Reshaping a minibinder against a DUF386 protein

The target is a DUF386 domain-containing protein from a Lentisphaerota bacterium.

Target sequence: MIIDHLTHADRYLPVLDGLAPAFDFLRRPDLAALPDGRHELDGSRVYALLQSYTTRPRELGKPEAHRRYVDIQCLLAGREVCGIVHLHDGLEIDTPYDAERDFMLLRPTPCDFVTLQPGAFAVFFPWDAHQPGCQAGDAPEAVRKVVIKIAMPER

Starting binder sequence: QSVPELMEIFESPEVQQELLRVAGDEPEDANLAWQNVQYALRQREGEELSDEEVEEIIVEAFRQAGLREEAEEKARRVMRVVREALRRQ

A model of the two together, with the target as the first chain:
């Protein structure tokens, strides 16, 4: 996984094709004015989801993972914490991987949490489970977030 | 229905699968909707909820997760699975 500030983003460009259009999208001066929903950057290979929601207590969440897409998560407004979990065979599965939806859930497990707020970004590869949308403080907070999906190279 | 029983029912595979089904291509929104349901139930701990009250919680959970299109129909579908799961307990 990568967790850094957008001012350092270009250092990661060699890691994965699709990071360049993703970081260009995140730097758009009109980004905050775009409507919520799906925005295609390169068809289904690279697309963005603009989302608005309220954070919830950590104990109500479950870690999620994807196999076909890399996630880039960046907040436009508000603040959340995101649980981070390195996938391994010892973890308990809550919801088995669904290939049509590219989605699985883990049972709650002890994990570290990182703060996401405007200016920061996180990159989650298929081996990085994550639990987004968690309250950073004692109360729910309104959040606006961009999630960019980058298709993993086929093998 | 008691809140602890309802919170347990929403953990069941059957309810989780129906949430994913009604969310279509947006499984993360189903996960957010599920968290919104659990949060709403937790705020009503100690109460007994009617079927209509649970369905309203599901509708609002979908709307807050961005699943607004046909939220009432989707909530009815989920509520059918909830009722069936409650009958088996």
């Amino acid at each position: 996984m990568i967790i850094d500030h957008l001012t350092h983003a270009d250092r990661y460009l060699p890691v994965l094709d699709g990071l360049a259009p993703a970081f260009d999208f995140l730097r758009r001066p009109d980004l905050a004015a775009l409507p919520d929903g799906r925005h295609e950057l390169d068809g289904s290979r690279v697309y963005a989801l603009l989302q608005s929601y309220t954070t919830r207590p950590r104990e109500l969440g479950k870690p999620e993972a994807h196999r076909r897409y890399v996630d880039i998560q960046c907040l436009l407004a508000g603040r959340e914490v995101c649980g981070i979990v390195h996938l391994h065979d010892g973890l308990e599965i809550d919801t088995p991987y669904d290939a049509e939806r590219d989605f699985m859930l883990l049972r709650p497990t002890p994990c570290d949490f990182v703060t996401l707020q405007p200016g920061a970004f996180a990159v989650f590869f298929p081996w990085d489970a994550h639990q987004p949308g968690c309250q950073a403080g004692d109360a729910p907070e309104a959040v606006r977030k961009v999630v960019i999906k980058i298709a993993m190279p086929e093998r | 229905q008691s809140v602890p029983e309802l919170m347990e029912i929403f953990e069941s595979p059957e309810v989780q699968q129906e949430l994913l089904r009604v969310a279509g291509d947006e499984p993360e929104d189903a996960n957010l909707a599920w968290q919104n349901v659990q949060y709403a139930l937790r705020q009503r701990e100690g109460e007994e909820l009617s079927d209509e009250e649970v369905e309203e919680i599901i509708v609002e959970a979908f709307r807050q997760a961005g699943l607004r299109e046909e939220a009432e129909e989707k909530a009815r579908r989920v509520m059918r699975v909830v009722r069936e799961a409650l009958r088996r307990q």

Nothing here rests on a binding measurement; every structure and every outcome is a prediction.

1. We begin with glutamate in place of Gln16, a residue in the binder's second helix that only grazes the target's Lys62, Thr95 and Leu105. Is predicted binding tightened or loosened? Loosened, by the look of it, and greatly. The mutant cannot be placed on the target with any certainty. A new charge may be poorly tolerated here, even near a lysine, but such faint contacts do not explain so large a loss. The starting design remains the current lead.

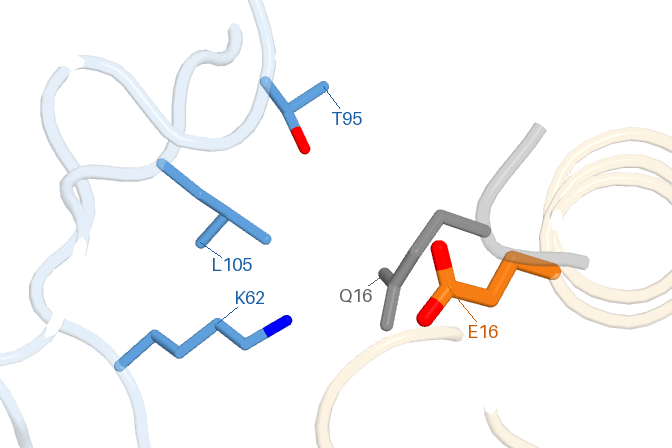
Glutamate in place of binder Gln16 near target Lys62, Thr95 and Leu105, with the old side chain gray, the new one orange and the target's residues blue. In every panel, a dashed line is a polar contact in that particular model; the discussion ignores those that don't recur across predictions.

2. In the binder's fourth helix, Gln64 hydrogen-bonds to the target's Arg56. Does a mutant with leucine in place of Gln64 gain or lose predicted affinity? It loses affinity, and its modelled position becomes uncertain. Leucine's side chain cannot form hydrogen bonds, which suggests that this spot prefers a polar group. We keep the glutamine.

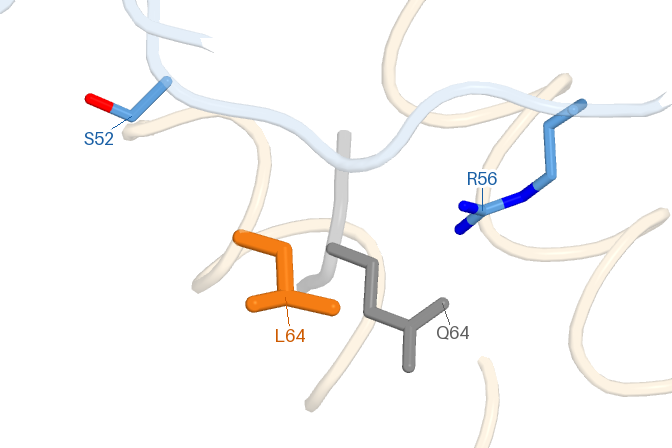
Leucine in place of binder Gln64, with target Ser52 and Arg56.

3. Leu32, in the binder's third helix, rests against the target's Tyr53. What does asparagine in place of Leu32 do to computed affinity? Lowers it sharply, leaving no dependable bound arrangement. Asparagine is shorter and polar, so it probably gives up a hydrophobic contact with the tyrosine ring while bringing an amide that is costly to take out of water. The swap is dropped.

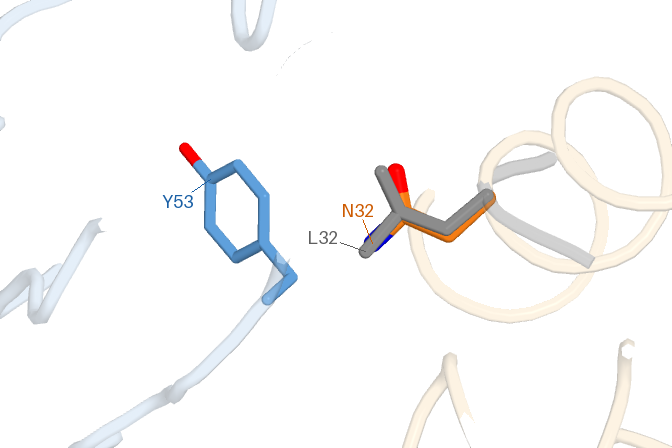
Asparagine in place of binder Leu32, overlaid on the earlier design's pose beside target Tyr53.

4. Now take asparagine in place of Asp29, a third-helix binder residue that just brushes the target's Gln51. Should we expect tighter or looser binding? Tighter, the prediction says. Asn29 still only brushes Gln51, but things shift elsewhere: binder Asn31 settles against target Leu105, the backbones of binder Gln64 and target Thr54 form a hydrogen bond, and binder Gln38 leaves target Leu60. Removing a negative charge may let the helix seat better. This mutant becomes the current lead.

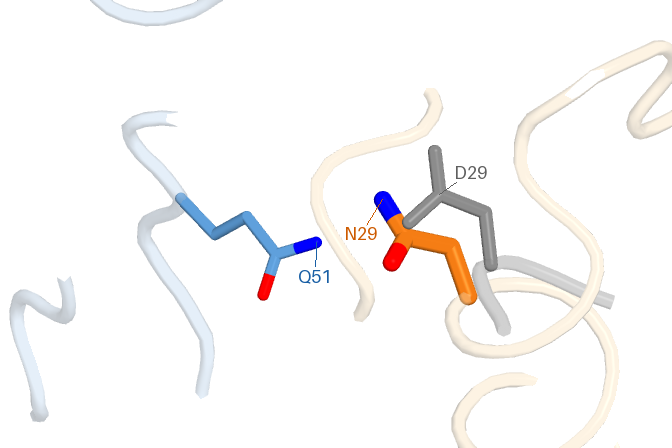
Asparagine in place of binder Asp29, with target Gln51.

5. Next door, the binder's Glu28 has mixed surroundings. It forms a salt bridge with the target's Lys149 and lies against its Glu64, His66 and Phe103, but its charge is close to those of target Glu64 and Asp71. With valine in place of Glu28, is modelled affinity gained or lost? Lost. Val28 retains only the contact with target Glu64. Any relief from repulsion seems to be outweighed by losing glutamate's reach and polar tip, so Glu28 stays.

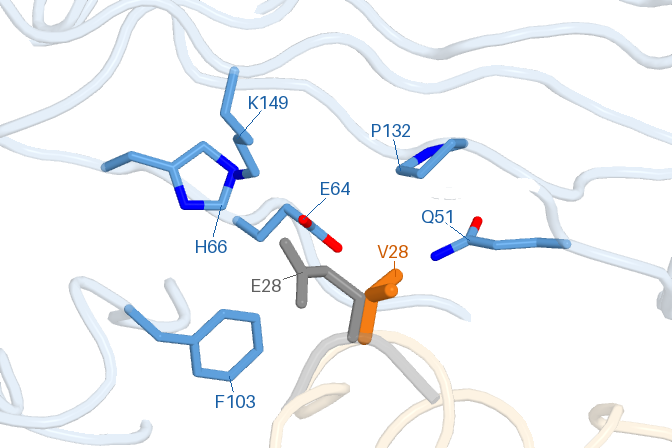
Valine in place of binder Glu28, with target Gln51, Glu64, His66, Phe103 and Lys149.

6. Farther along the third helix, the binder's Tyr39 nestles among the target's Arg56, Pro57, Leu60 and Pro140. Can you tell me what arginine in place of Tyr39 does to predicted affinity? Lowers it a great deal, and no reliable picture of the complex emerges. A flat aromatic ring probably suits these proline and leucine surfaces better than a flexible charged chain, which target Arg56 may also repel. The current lead stands.

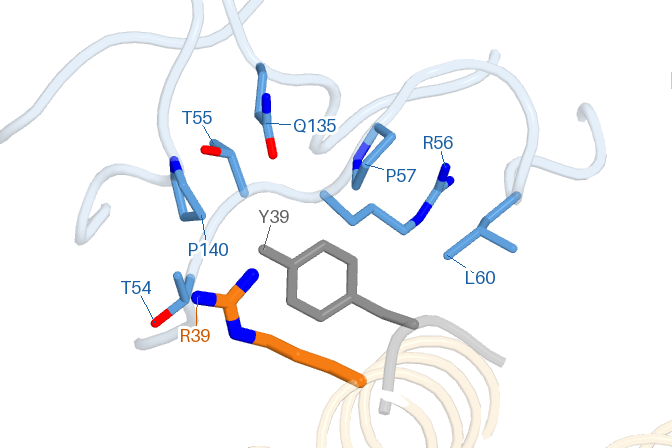
Arginine in place of binder Tyr39, with target Arg56, Pro57, Leu60 and Pro140.

7. The binder's Pro27 opens the third helix and leans on the target's Arg101 and Phe103. With lysine in place of Pro27, does modelled binding tighten or loosen? It appears to loosen severely, with the binder's placement left in doubt. Proline offers a compact nonpolar ring and a rigid start to the helix. Lysine likely sacrifices both, while putting a positive charge beside the arginine. We keep the proline.

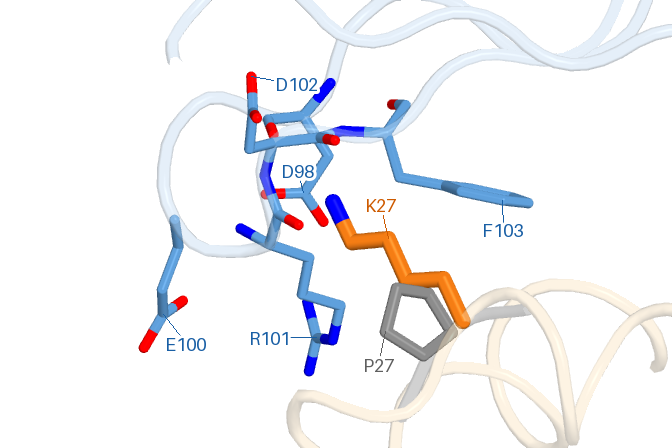
Lysine in place of binder Pro27, overlaid on the earlier design's pose near target Asp98, Glu100, Arg101, Asp102 and Phe103.

8. From the second helix, the binder's Leu20 reaches the same patch, touching target Phe103 and making a backbone hydrogen bond to target Arg101. Does isoleucine in place of Leu20 bring a gain or a loss in predicted affinity? Neither; it is about the same. Ile20 preserves both contacts, as seems reasonable for a hydrophobic side chain of equal size. With no advantage shown, the swap is left behind.

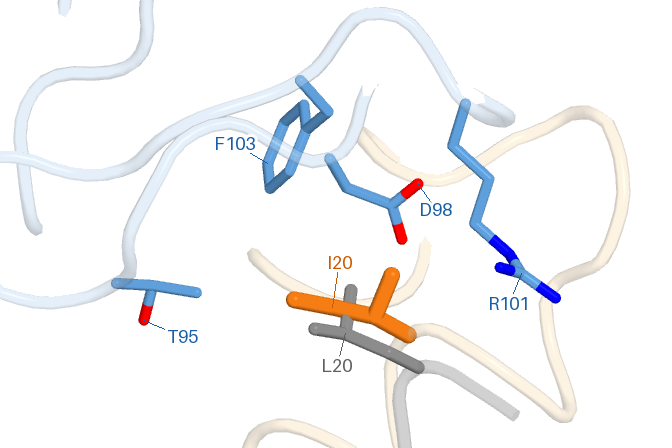
Isoleucine in place of binder Leu20, with target Thr95, Asp98, Arg101 and Phe103.

9. Return to the binder's Leu32 and its contact with target Tyr53. What does phenylalanine in place of Leu32 do to computed affinity? Raises it. The ring keeps Tyr53 and also reaches the target's Arg56, Pro132 and Gly133. Binder Gln35 comes to rest on target Arg56, although binder Glu28 stops pressing against target Glu64, His66 and Phe103. Taken with the asparagine mutant, this suggests a hollow that rewards a larger hydrophobic group. Phe32 joins Asn29 in the current lead.

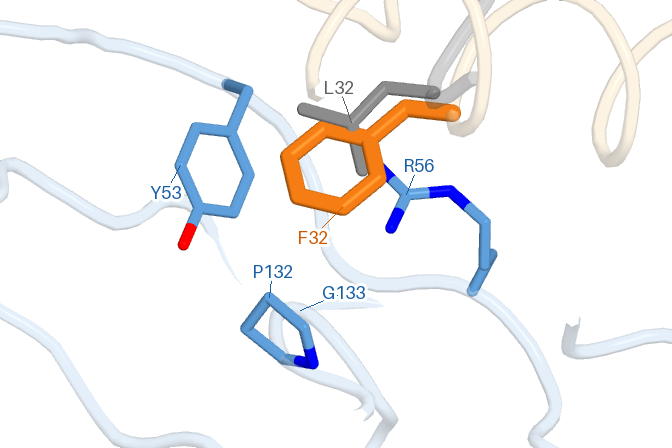
Phenylalanine in place of binder Leu32, with target Tyr53, Arg56, Pro132 and Gly133.

10. In this lead, the binder's Asn29 now hydrogen-bonds to target Gln51. With leucine in place of Asn29, is predicted binding tightened or loosened? Tightened, by the look of it. Leu29 gives up that bond and only skims the target's Gln51 and Tyr53, but binder Glu26, in the nearby loop, now lies against target Leu49 and hydrogen-bonds to Gln51. The benefit may be indirect: leucine favors a helix more than asparagine does, and it frees Gln51 for another partner. We carry Leu29 forward with Phe32.

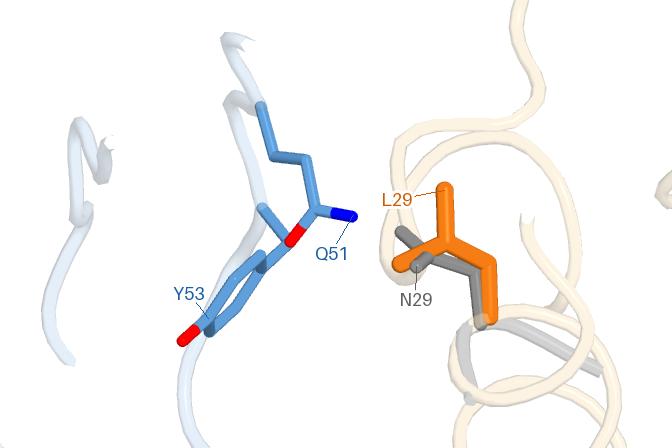
Leucine in place of binder Asn29, with target Gln51 and Tyr53.

11. The binder's Glu28 by now also hydrogen-bonds to target Gln51, and it remains near the negative charge of target Glu64. Does the mutant with lysine in place of Glu28 gain or lose modelled affinity? It loses heavily, and its bound position can no longer be trusted. Since valine also did worse, glutamate's ability to accept hydrogen bonds may matter more than the nearby repulsion. One neighboring charge is a poor guide to a whole site, and Glu28 is retained.

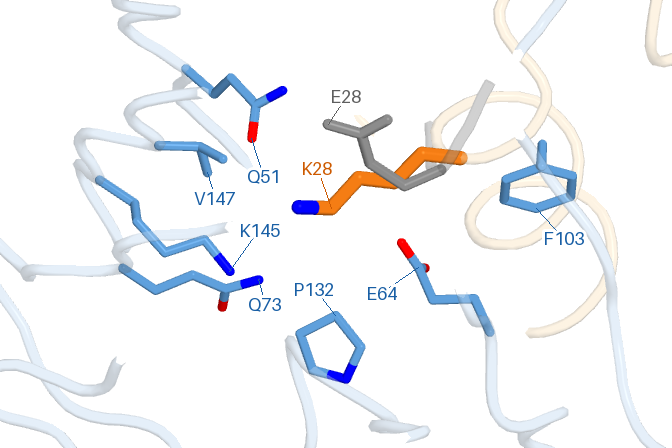
Lysine in place of binder Glu28, with target Gln51, Glu64, Gln73, Phe103 and Lys145.

12. In the binder's first helix, Glu11 makes a salt bridge with target Lys62 while sitting near the like charge of target Asp94. What does tyrosine in place of Glu11 do to expected affinity? Lowers it. Tyr11 hardly meets the lysine, and a new contact between binder Gln35 and target Leu60 does not make up the difference. The salt bridge is apparently worth more than the repulsion costs, so the current lead is unchanged.

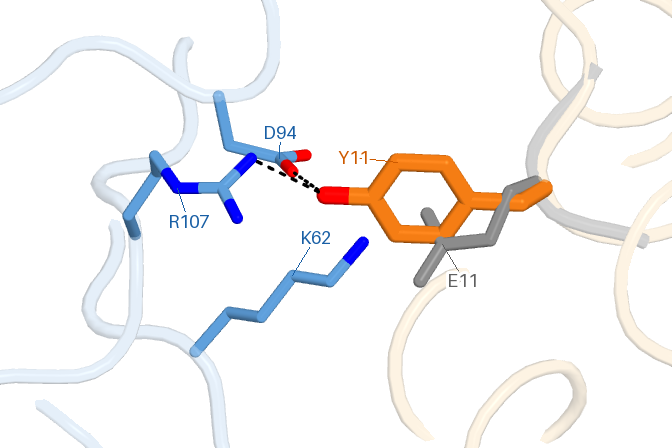
Tyrosine in place of binder Glu11, with target Lys62, Asp94 and Arg107.

13. The binder's Gln64 now holds target Thr54 through a hydrogen bond between their backbones. With glutamate in place of Gln64, is computed binding tighter or looser? Seemingly neither. The bond persists, as it can when no side chain takes part. Set beside the leucine mutant, which was made in an earlier lead, this hints that a polar side chain suffices, charged or not. The lead keeps its glutamine.

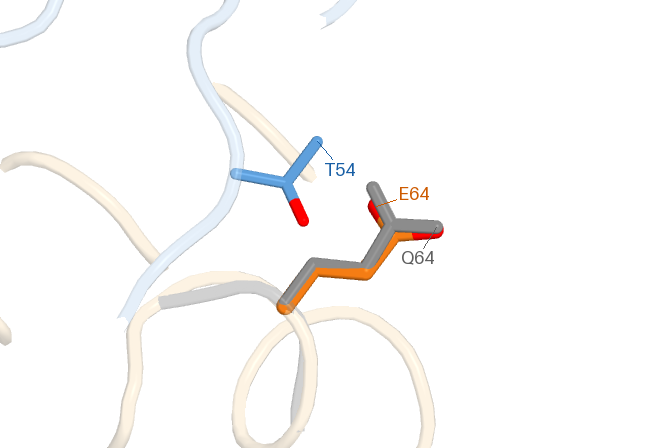
Glutamate in place of binder Gln64, with target Thr54.

14. The binder's Tyr39 currently sits against the target's Arg56, Pro57 and Leu60 and hydrogen-bonds to the backbone of target Pro57 and Glu59. Does phenylalanine in place of Tyr39 gain or lose us predicted affinity? Neither; it is essentially unchanged. Phe39 lacks the hydrogen bonds but keeps those packing partners and also rests on Glu59. Recall the arginine mutant, and the ring looks more important than the hydroxyl. We stay with tyrosine.

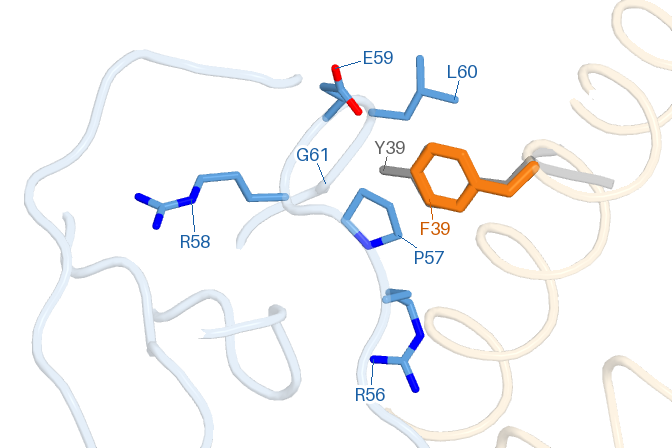
Phenylalanine in place of binder Tyr39, with target Arg56, Pro57, Glu59 and Leu60.

15. About a turn farther on, the binder's Arg42 makes only glancing contact with target Leu60. What does lysine in place of Arg42 do to modelled affinity? Leaves it much as it was. Lys42 finds no lasting partner on the target, and binder Arg68 loses a hydrogen bond to the backbone of target Ser52. Neither contact seems to contribute much, and the swap is not adopted.

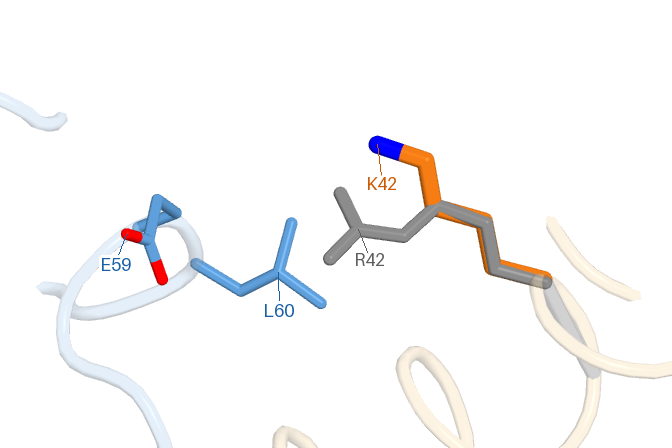
Lysine in place of binder Arg42, with target Glu59 and Leu60.

16. Back in the second helix, the binder's Arg21 just reaches target Arg101. With tryptophan in place of Arg21, is binding predicted to tighten or loosen? Neither, it seems. Tryptophan can stack against an arginine, but here the contact stays marginal. A large ring probably adds little at the rim of the interface, so the current lead stays as it is.

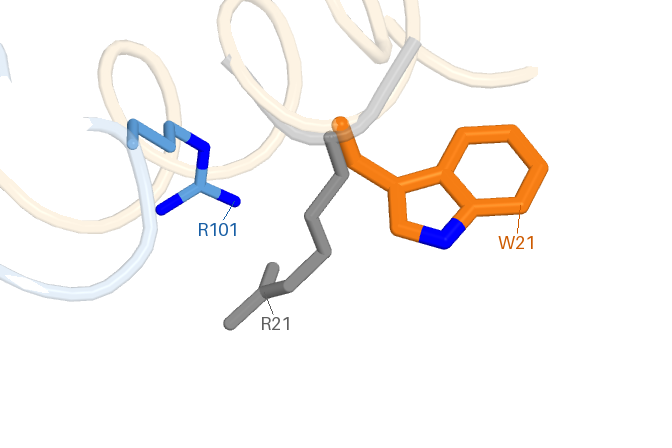
Tryptophan in place of binder Arg21, with target Arg101.

17. Try glutamate in place of Arg21, reversing the binder's charge at that same light contact with target Arg101. Does this mutant gain or lose computed affinity? Neither, to any clear degree. Glu21 does form a salt bridge with Arg101. Binder Arg42 also pairs with target Glu59, and binder Gln64 adds a hydrogen bond and close contact with target Thr54. Perhaps these polar interactions do little more than replace ones with water. Arg21 remains in the lead.

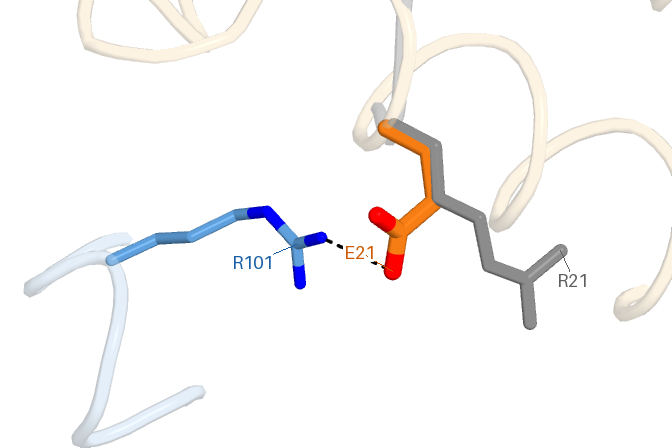
Glutamate in place of binder Arg21, with target Arg101.

18. In the loop before the third helix, the binder's Glu26 lies against target Leu49 and hydrogen-bonds to target Gln51. What does proline in place of Glu26 do to predicted affinity? Lowers it. Pro26 still touches Leu49, but Gln51 loses its bonds to both this position and binder Glu28, which now approaches the like charge of target Asp71. Binder Arg68 lets go of target Ser52, while binder Arg42 gains a salt bridge with target Glu59. The lost bonds to Gln51 are a likely cause, perhaps helped along by a stiffer loop, and the swap is dropped.

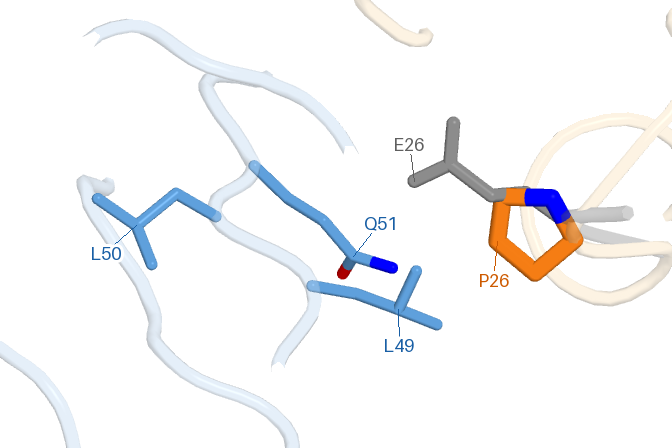
Proline in place of binder Glu26, with target Leu49, Leu50 and Gln51.

The best design overall is the tenth mutant, with leucine in place of the original Asp29 and phenylalanine in place of Leu32. It is predicted to bind far better than the starting design, and its interface is modelled with confidence.

Final binder sequence: QSVPELMEIFESPEVQQELLRVAGDEPELANFAWQNVQYALRQREGEELSDEEVEEIIVEAFRQAGLREEAEEKARRVMRVVREALRRQ

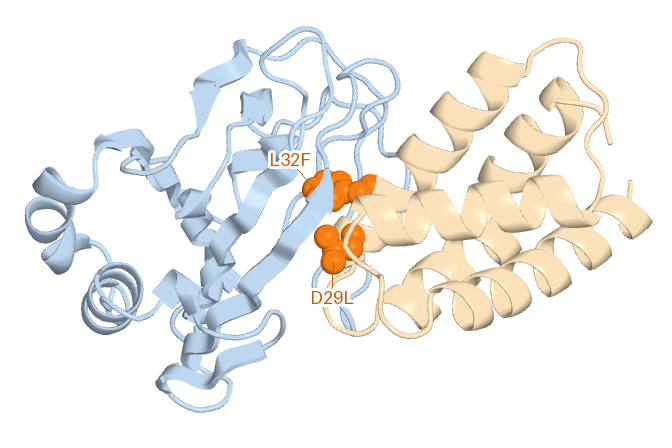
The whole final complex, with the target pale blue, the binder pale orange and the changed side chains, binder Leu29 and Phe32, as orange spheres.

So what does this target want from a binder? The predictions favor an interface built on the third helix, with a large hydrophobic ring at binder position 32 against target Tyr53, Arg56 and Pro132, and tyrosine or phenylalanine at 39 against target Arg56, Pro57 and Leu60. The target's Arg101 and Phe103 are well served by proline at binder position 27 and leucine or isoleucine at 20. At binder position 29, an uncharged side chain is favored, with leucine the best of those tried despite its scant direct contact.

Around that core, the predictions favor glutamates at binder positions 26 and 28 for target Gln51, glutamate at 11 for target Lys62, a polar residue at 64 and glutamine over glutamate at 16. They argue against positive charges at binder positions 27, 28 and 39, a small polar residue at 32, and trading those glutamates for uncharged side chains. The swaps at binder positions 21 and 42 make little predicted difference, even when new salt bridges appear.